Researcher: The target is the ribonuclease P protein component from Cellvibrionales.

Target sequence: MGGAILPDQRLRGHRRLHASDQFRQVFKNTEVRVAHPKYILLAKCNSVDYARLGIVVGKRHINKASARNVIKRLVRETFRKNIWSESFDVLFLVRSDLTGISKKELTELLEDGWKRLKNKCSKFGKVSG

Starting binder: QNYLSDFDFDFDGDSEPIVKSREEGIEIYLIMLKAMLEFAKEVDDEGALEAALFNGGDFYEALKKISEDEEEIREYEEILEEIREIVKSR

Modelled complex:
């Protein structure tokens, strides 16, 4: 095995945004799609041993940072509370303005979404039937 | 300047990605716009199709804002029009 770190690889790491690369791979090669009136979930198998979450919220339609932060926080909280047995990169996209829905209602919708996503994703990780 | 500034991008609690290359910003948004077209081809739910158009429109507007090539902008518009045609066919 050559040196632990090559100069070219080190420079690439410092100059690249890893999150943007992971976003690209999920968008480009989506394997699982879950639709809901309030959001879209996209997912793709990853090469690490845990699920990862990416969130995309457009500022054009939800222009208050506080509103976008509430959404992102709830998505992250509900995602992290779940037990993920399959290793997927997951993207959450806002479909519509989520104002006017209570935190409790949004939390329940997200928990249902994660359950449906996990069910669909299990087809790719299943080894015993 | 962050070419992804029209959107909040958040990955697992890490800092929002910053893309300072115009070319990289265009590449990312174009991938995202194309993903909405593929999503629209795969779903038959009216709400899901509207979501593809909703997000596709936003990605197109971001592309139009940062691209400097009118031929490329026309190509992006054609992708969005394909999404619209799928939605209209329902």
């Amino acid at each position: 095995m050559g040196g632990a770190i090559l100069p070219d690889q080190r420079l690439r790491g410092h100059r690249r945004l890893h999150a943007s690369d992971q976003f690209r791979q999920v968008f480009k090669n989506t394997e699982v799609r879950v639709a809901h009136p309030k959001y879209i979930l996209l997912a793709k198998c990853n090469s690490v041993d845990y699920a990862r979450l990416g969130i995309v919220v457009g500022k054009r339609h939800i222009n208050k940072a506080s509103a976008r932060n509430v959404i992102k926080r709830l998505v992250r909280e509900t995602f992290r509370k779940n037990i993920w047995s399959e290793s997927f990169d997951v993207l959450f996209l806002v479909r519509s303005d989520l104002t006017g829905i209570s935190k409790k209602e949004l939390t329940e919708l997200l928990e249902d979404g994660w359950k449906r996503l996990k069910n669909k994703c299990s087809k790719f990780g299943k080894v015993s039937g | 300047q962050n070419y992804l500034s029209d959107f909040d991008f958040d990955f697992d609690g890490d800092s929002e990605p910053i893309v300072k290359s115009r070319e990289e910003g265009i590449e990312i948004y174009l991938i995202m716009l194309k993903a909405m077209l593929e999503f629209a081809k795969e779903v038959d739910d009216e709400g899901a199709l509207e979501a593809a158009l909703f997000n596709g429109g936003d990605f197109y507007e971001a592309l139009k804002k940062i691209s400097e090539d009118e031929e490329e902008i026309r190509e992006y518009e054609e992708i969005l029009e394909e999404i619209r045609e799928i939605v209209k066919s329902r």

The structures and binding effects here, however plausible, are computed rather than measured.

The binder's loop residue Lys20 has no steady target contact. Could Lys20 to Ser weaken the interaction?

Modeller: Unlikely; predicted binding stays similar. Serine makes no steady contact either, so the position probably matters little. The starting binder remains the running best.

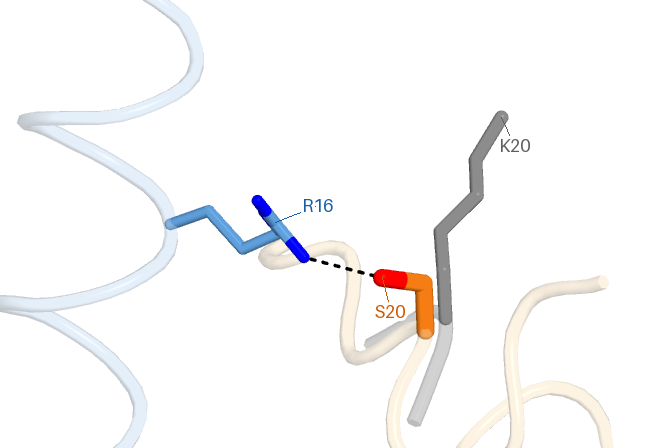
Lys20 to Ser near target Arg16, with the old side chain gray, the new one orange and target residues blue. Dashes in these pictures mark polar contacts in a single prediction; the discussion ignores those that don't recur across predictions.

Researcher: In the binder's first helix, Met32 rests on target Phe27, Glu38 grazes Arg33, and Phe39 covers Arg33, Ala35, Ile40 and Leu42. Say whether Met32 to Ile, Glu38 to Lys and Phe39 to Tyr together raise binding.

Modeller: They don't; predicted binding falls sharply. Ile32 keeps target Phe27, Lys38 has no steady partner, and Tyr39 loses Ala35 and Leu42. Binder Asp8 also loses its salt bridge to target Lys59. Positive charge near Arg33 may be unfavorable, but no change is isolated.

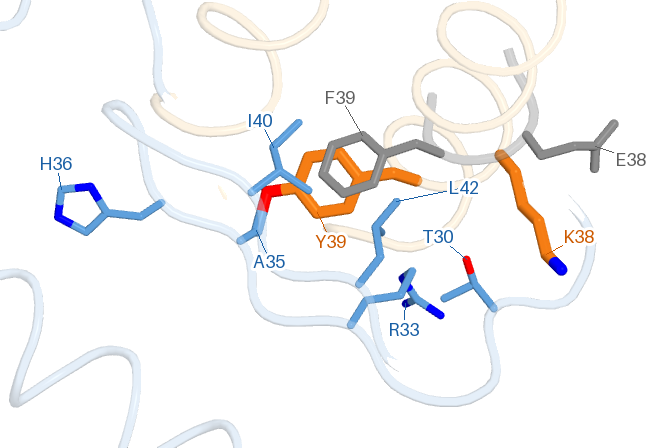
Phe39 to Tyr and Glu38 to Lys, with target Arg33, Ala35, Ile40 and Leu42.

Researcher: Phe9, on the binder's strand, lies against target Phe23 and Val56. In the first helix, Glu24 pairs with target Arg24 and Glu42 touches Arg33. What would you expect from Phe9 to Asn, Glu24 to Lys and Glu42 to Asp?

Modeller: Probably much weaker binding; the complex can no longer be modelled with confidence. Losing an aromatic anchor and facing arginine with lysine could both contribute.

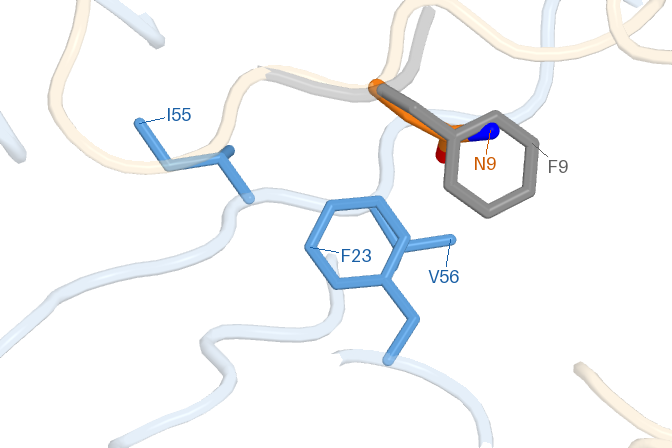
Phe9 to Asn, with target Phe23, Ile55 and Val56.

Researcher: The binder's loop residue Pro17 sits against target Ala19. Could Pro17 to Val weaken the interaction?

Modeller: Unlikely; it should strengthen it, and this design becomes the running best. Valine has no steady target contact here, though binder Asp12 now leans on target Arg52. Removing proline's backbone constraint may let the loop settle differently.

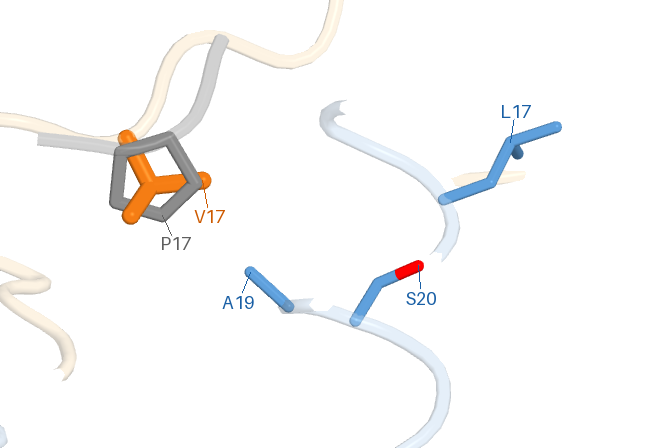
Pro17 to Val, with target Leu17, Ala19 and Ser20.

Researcher: Asp58, in the binder's second helix, forms a salt bridge with target Arg60 and a hydrogen bond with His61. Say whether Asp58 to Ser raises binding.

Modeller: It doesn't; it lowers predicted binding. Serine holds neither partner, and binder Met36 loses target Leu93. This basic target loop seems to need aspartate's charge and reach.

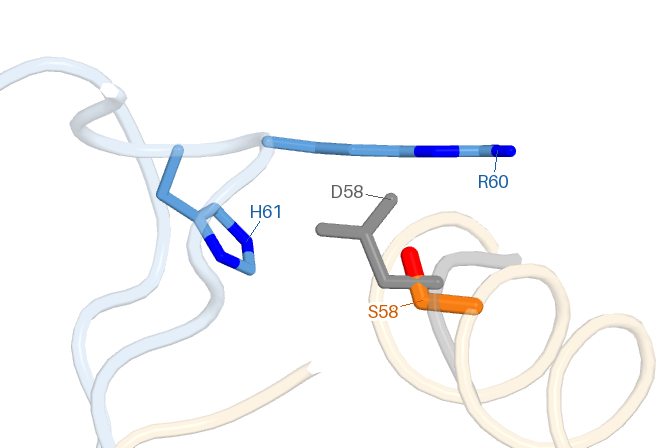
Asp58 to Ser, with target Arg60 and His61.

Researcher: Ala51, in the same binder helix, nestles against target Ile40 and Arg95. What should Ala51 to Asp do?

Modeller: Probably weaken binding. Aspartate gains a salt bridge to target Arg95 but loses Ile40. The bridge apparently cannot repay the cost of putting charge beside a hydrophobic surface.

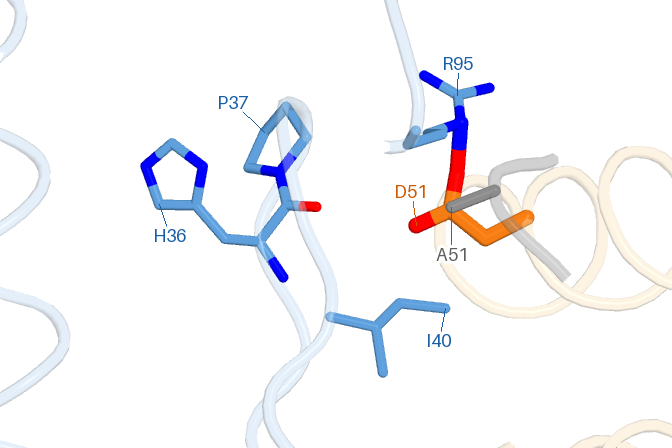
Ala51 to Asp, with target Ile40 and Arg95.

Researcher: The binder's loop residue Asp12 hydrogen-bonds to target Tyr50, touches Arg52 and pairs backbones with Leu53. In the first helix, Ile31 contacts target Arg24, Phe27 and Lys28, and Glu42 now bridges to Arg33. Could Asp12 to Gln, Ile31 to Leu and Glu42 to Leu weaken the interaction?

Modeller: Yes, they likely do. Leu31 keeps the same partners, but Gln12 loses the bond to target Tyr50 and Leu42 touches Arg33 without a salt bridge. Either loss might matter.

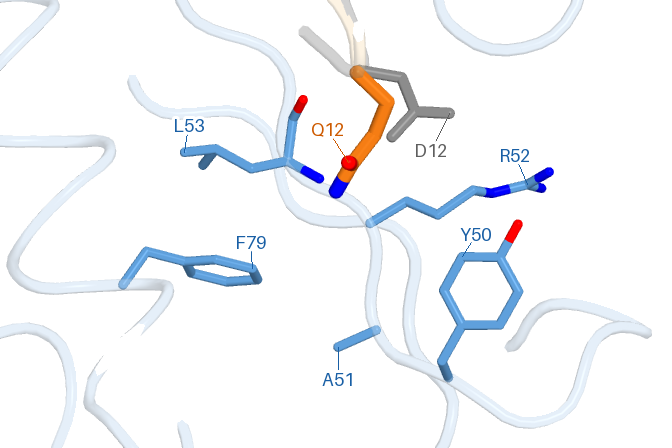
Asp12 to Gln, with target Tyr50, Arg52 and Leu53.

Researcher: Take binder Glu42 alone, with its bridge to target Arg33. Say whether Glu42 to Ala raises binding.

Modeller: It doesn't; predicted binding is flat, and the running best stands. Alanine still touches target Arg33. The salt bridge looks dispensable, which shifts suspicion toward the previous design's other changes.

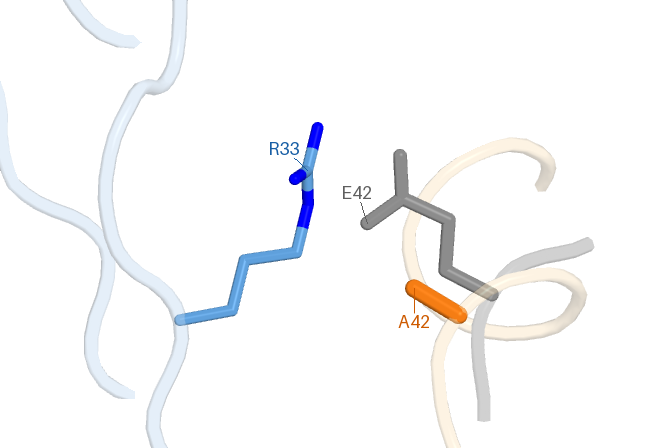
Glu42 to Ala, with target Arg33.

Researcher: Return to binder Asp12, against target Tyr50, Arg52 and Leu53. What do you expect from Asp12 to Leu?

Modeller: Probably weaker binding. Leucine keeps the backbone bond and lies against target Leu53, but gives up Tyr50 and Arg52. A short acidic side chain seems better suited to those polar neighbors.

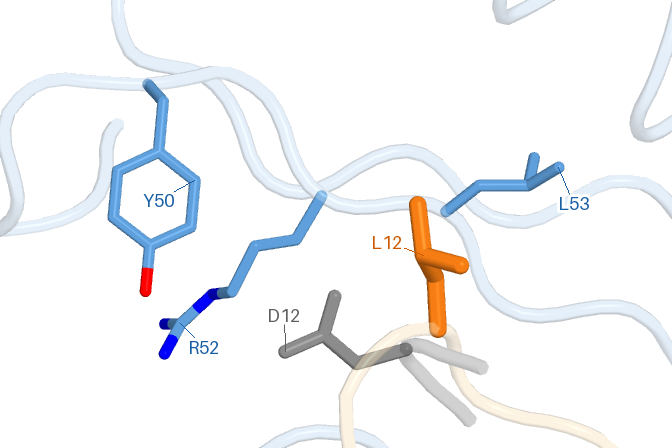
Asp12 to Leu, with target Tyr50, Arg52 and Leu53.

Researcher: Glu27, in the binder's first helix, forms a salt bridge with target Arg24. Could Glu27 to Met weaken the interaction?

Modeller: Yes, it likely does. Methionine finds no steady partner, and binder Asp12 slips off target Arg52. Negative charge probably helps hold this helix against the target's basic one.

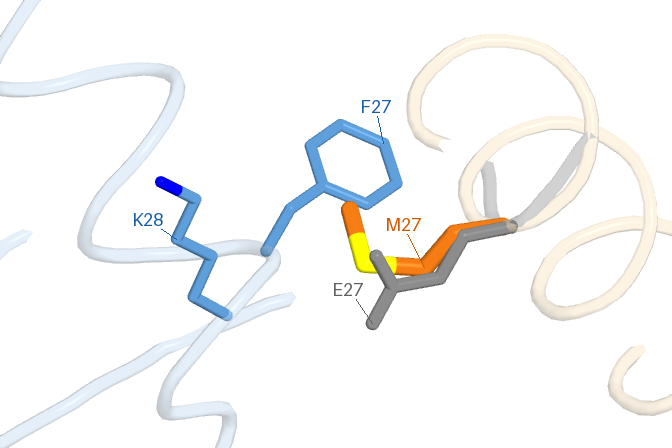
Glu27 to Met, with target Phe27 and Lys28 and the old binder laid onto the new pose.

Researcher: The binder's strand residue Asp10 pairs backbones with target Ile55 and bridges to Lys72 and Arg76. Binder Glu24 bonds to target Ser20 and Arg24, and binder Ile28 touches Arg24. Say whether Asp10 to Tyr, Glu24 to Gln and Ile28 to Trp raise binding.

Modeller: They don't; predicted binding is about level, so they aren't kept. Tyr10 retains the backbone bond and lies on target Ile55 and Arg76, Gln24 loses its partners, and Trp28 spreads over Ser20, Phe23, Arg24 and Phe27. Added packing may offset the lost salt bridges.

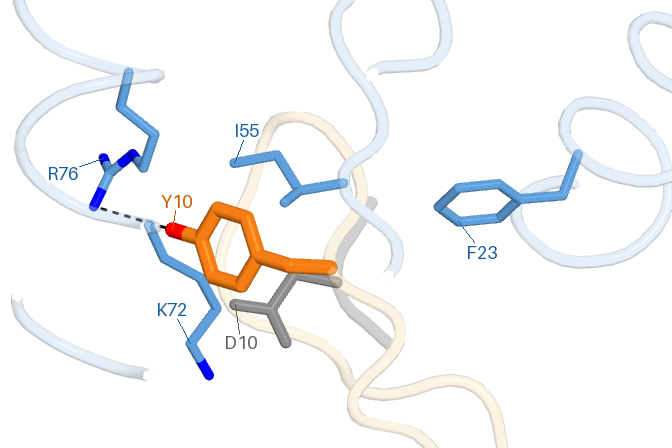
Asp10 to Tyr, with target Ile55, Lys72 and Arg76.

Researcher: Asp8, on the binder's strand, pairs backbones with target Val57 and bridges to Arg68 and Lys72. What should Asp8 to Asn do?

Modeller: Probably weaken binding. Asparagine keeps the backbone bond and hydrogen-bonds to target Arg68, but the salt bridges go. Since the shapes are so alike, charge is likely what counts.

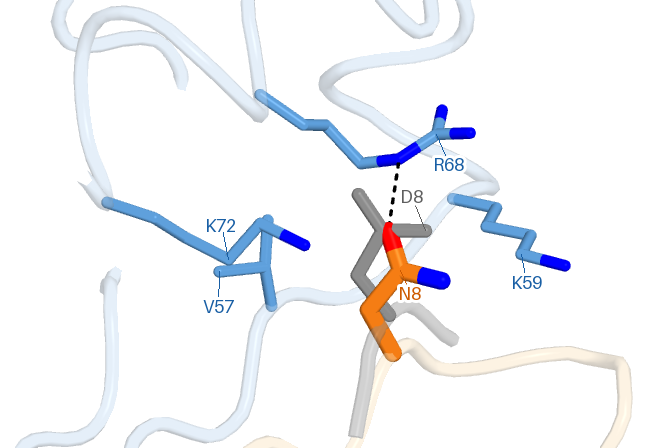
Asp8 to Asn, with target Val57, Arg68 and Lys72.

Researcher: Binder Asp12 holds target Tyr50, Arg52 and Leu53, binder Lys20 has no steady partner, and binder Ile28 touches target Arg24. Could Asp12 to Asn, Lys20 to Val and Ile28 to Thr weaken the interaction?

Modeller: Yes, they likely do. Neither Asn12 nor Val20 makes steady contact. Thr28 hydrogen-bonds to target Arg24, but binder Glu24 loses Arg24 and Ser20. This fits a preference for aspartate at position 12, without isolating it.

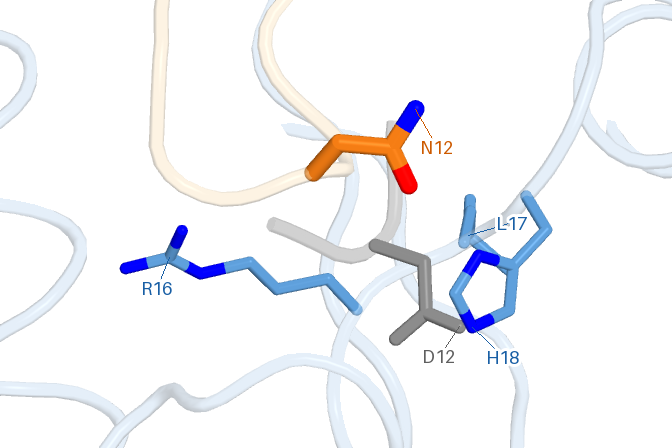
Asp12 to Asn, with target Arg16, Leu17 and His18 and the old binder laid onto the new pose.

Researcher: Back to binder Asp58, bonded to target Arg60 and His61. Say whether Asp58 to Ala raises binding.

Modeller: It doesn't; predicted binding drops steeply. Alanine only brushes those residues, while binder Met36 loses target Leu93 and binder Ala48 loses target Ala35. As with serine, the effect spreads, suggesting that aspartate helps seat both helices.

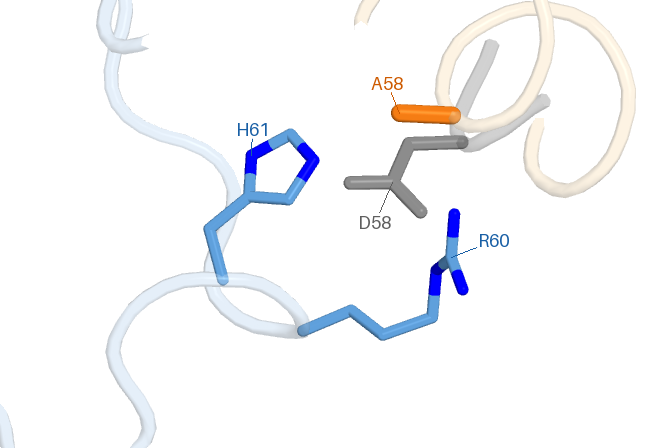
Asp58 to Ala, with target Arg60 and His61.

Researcher: The binder's loop residue Ile18 grazes target Arg16. Binder Ile31 contacts target Arg24, Phe27 and Lys28, and binder Phe39 covers Arg33, Ala35 and Ile40. What do you expect from Ile18 to Val, Ile31 to Gly and Phe39 to Tyr?

Modeller: Probably stronger binding, making this the running best. Val18 has no steady contact, Gly31 only skims target Phe27, and Tyr39 keeps phenylalanine's partners. Binder Glu27 gains a bridge to target Lys28, and binder Ile28 reaches target Phe27. Less bulk may let the helix reseat, though no change can be credited alone. Tyr39 also appeared in a much poorer design, so its effect remains unclear.

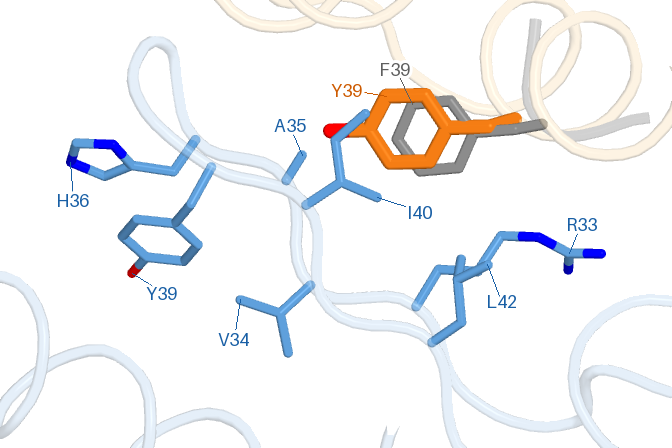
Phe39 to Tyr, with target Arg33, Ala35 and Ile40.

Researcher: The binder's loop residue Ser5 makes a backbone hydrogen bond to target Lys59. Binder Glu42 bridges to target Arg33, and the adjacent loop residue Val43 touches target Ala35. Could Ser5 to Thr, Glu42 to Pro and Val43 to Thr weaken the interaction?

Modeller: Yes, they likely weaken it greatly. Thr5 keeps its bond, but Pro42 and Thr43 lose contact. Since alanine is tolerated at 42, the likelier causes are proline distorting the helix end or polar threonine replacing hydrophobic valine.

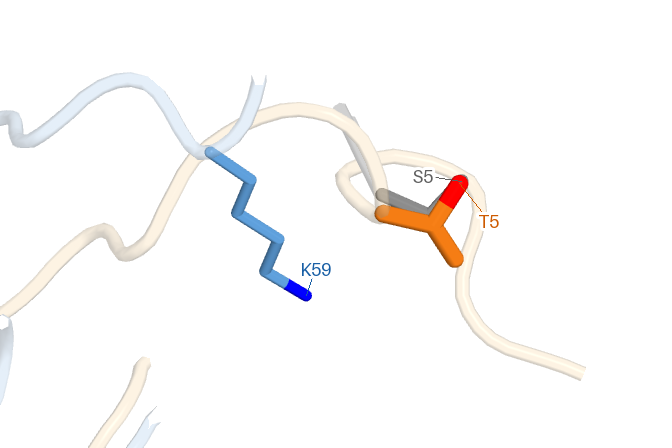
Ser5 to Thr, with target Lys59.

Researcher: Which design is best overall, and what does this target want?

Modeller: The best carries Pro17 to Val, Ile18 to Val, Ile31 to Gly and Phe39 to Tyr, and is predicted to bind far better than the starting binder.

Final binder: QNYLSDFDFDFDGDSEVVVKSREEGIEIYLGMLKAMLEYAKEVDDEGALEAALFNGGDFYEALKKISEDEEEIREYEEILEEIREIVKSR

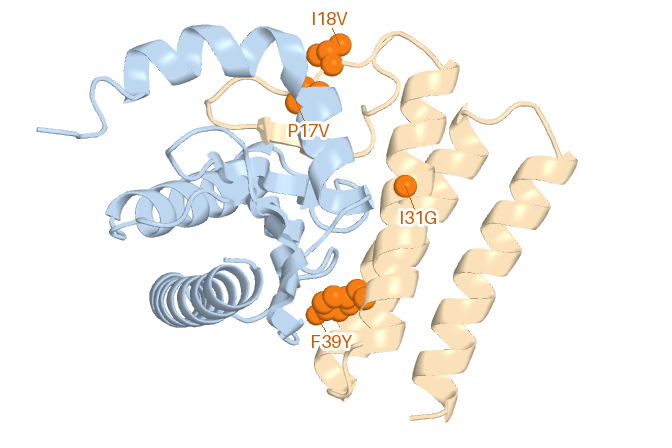
The whole final complex, with the target pale blue, the binder pale orange and side chains that differ from the start as orange spheres.

Modeller: The predictions favor a binder strand paired with the target's backbone at Ile55 and Val57, with alternating aromatic and acidic side chains. Binder Phe7, Phe9 and Phe11 cover the surface around target Phe23 and Val56, while binder Asp8 meets target Arg68 and Lys72.

They also favor aspartate at binder position 58, facing target Arg60 and His61, and at 12, beside Arg52, plus glutamate at 27, near Arg24 and Lys28. Between these charges, binder Met32, Met36, Tyr39, Ala51 and Phe59 supply hydrophobic or aromatic contact across target Phe27, Ile40 and Leu93. Binder position 20 tolerates serine, and 42 alanine.

Avoid neutralizing binder positions 8, 12, 27 or 58, putting aspartate at 51 and, less certainly, placing proline in the first helix or lysine opposite the target's arginines.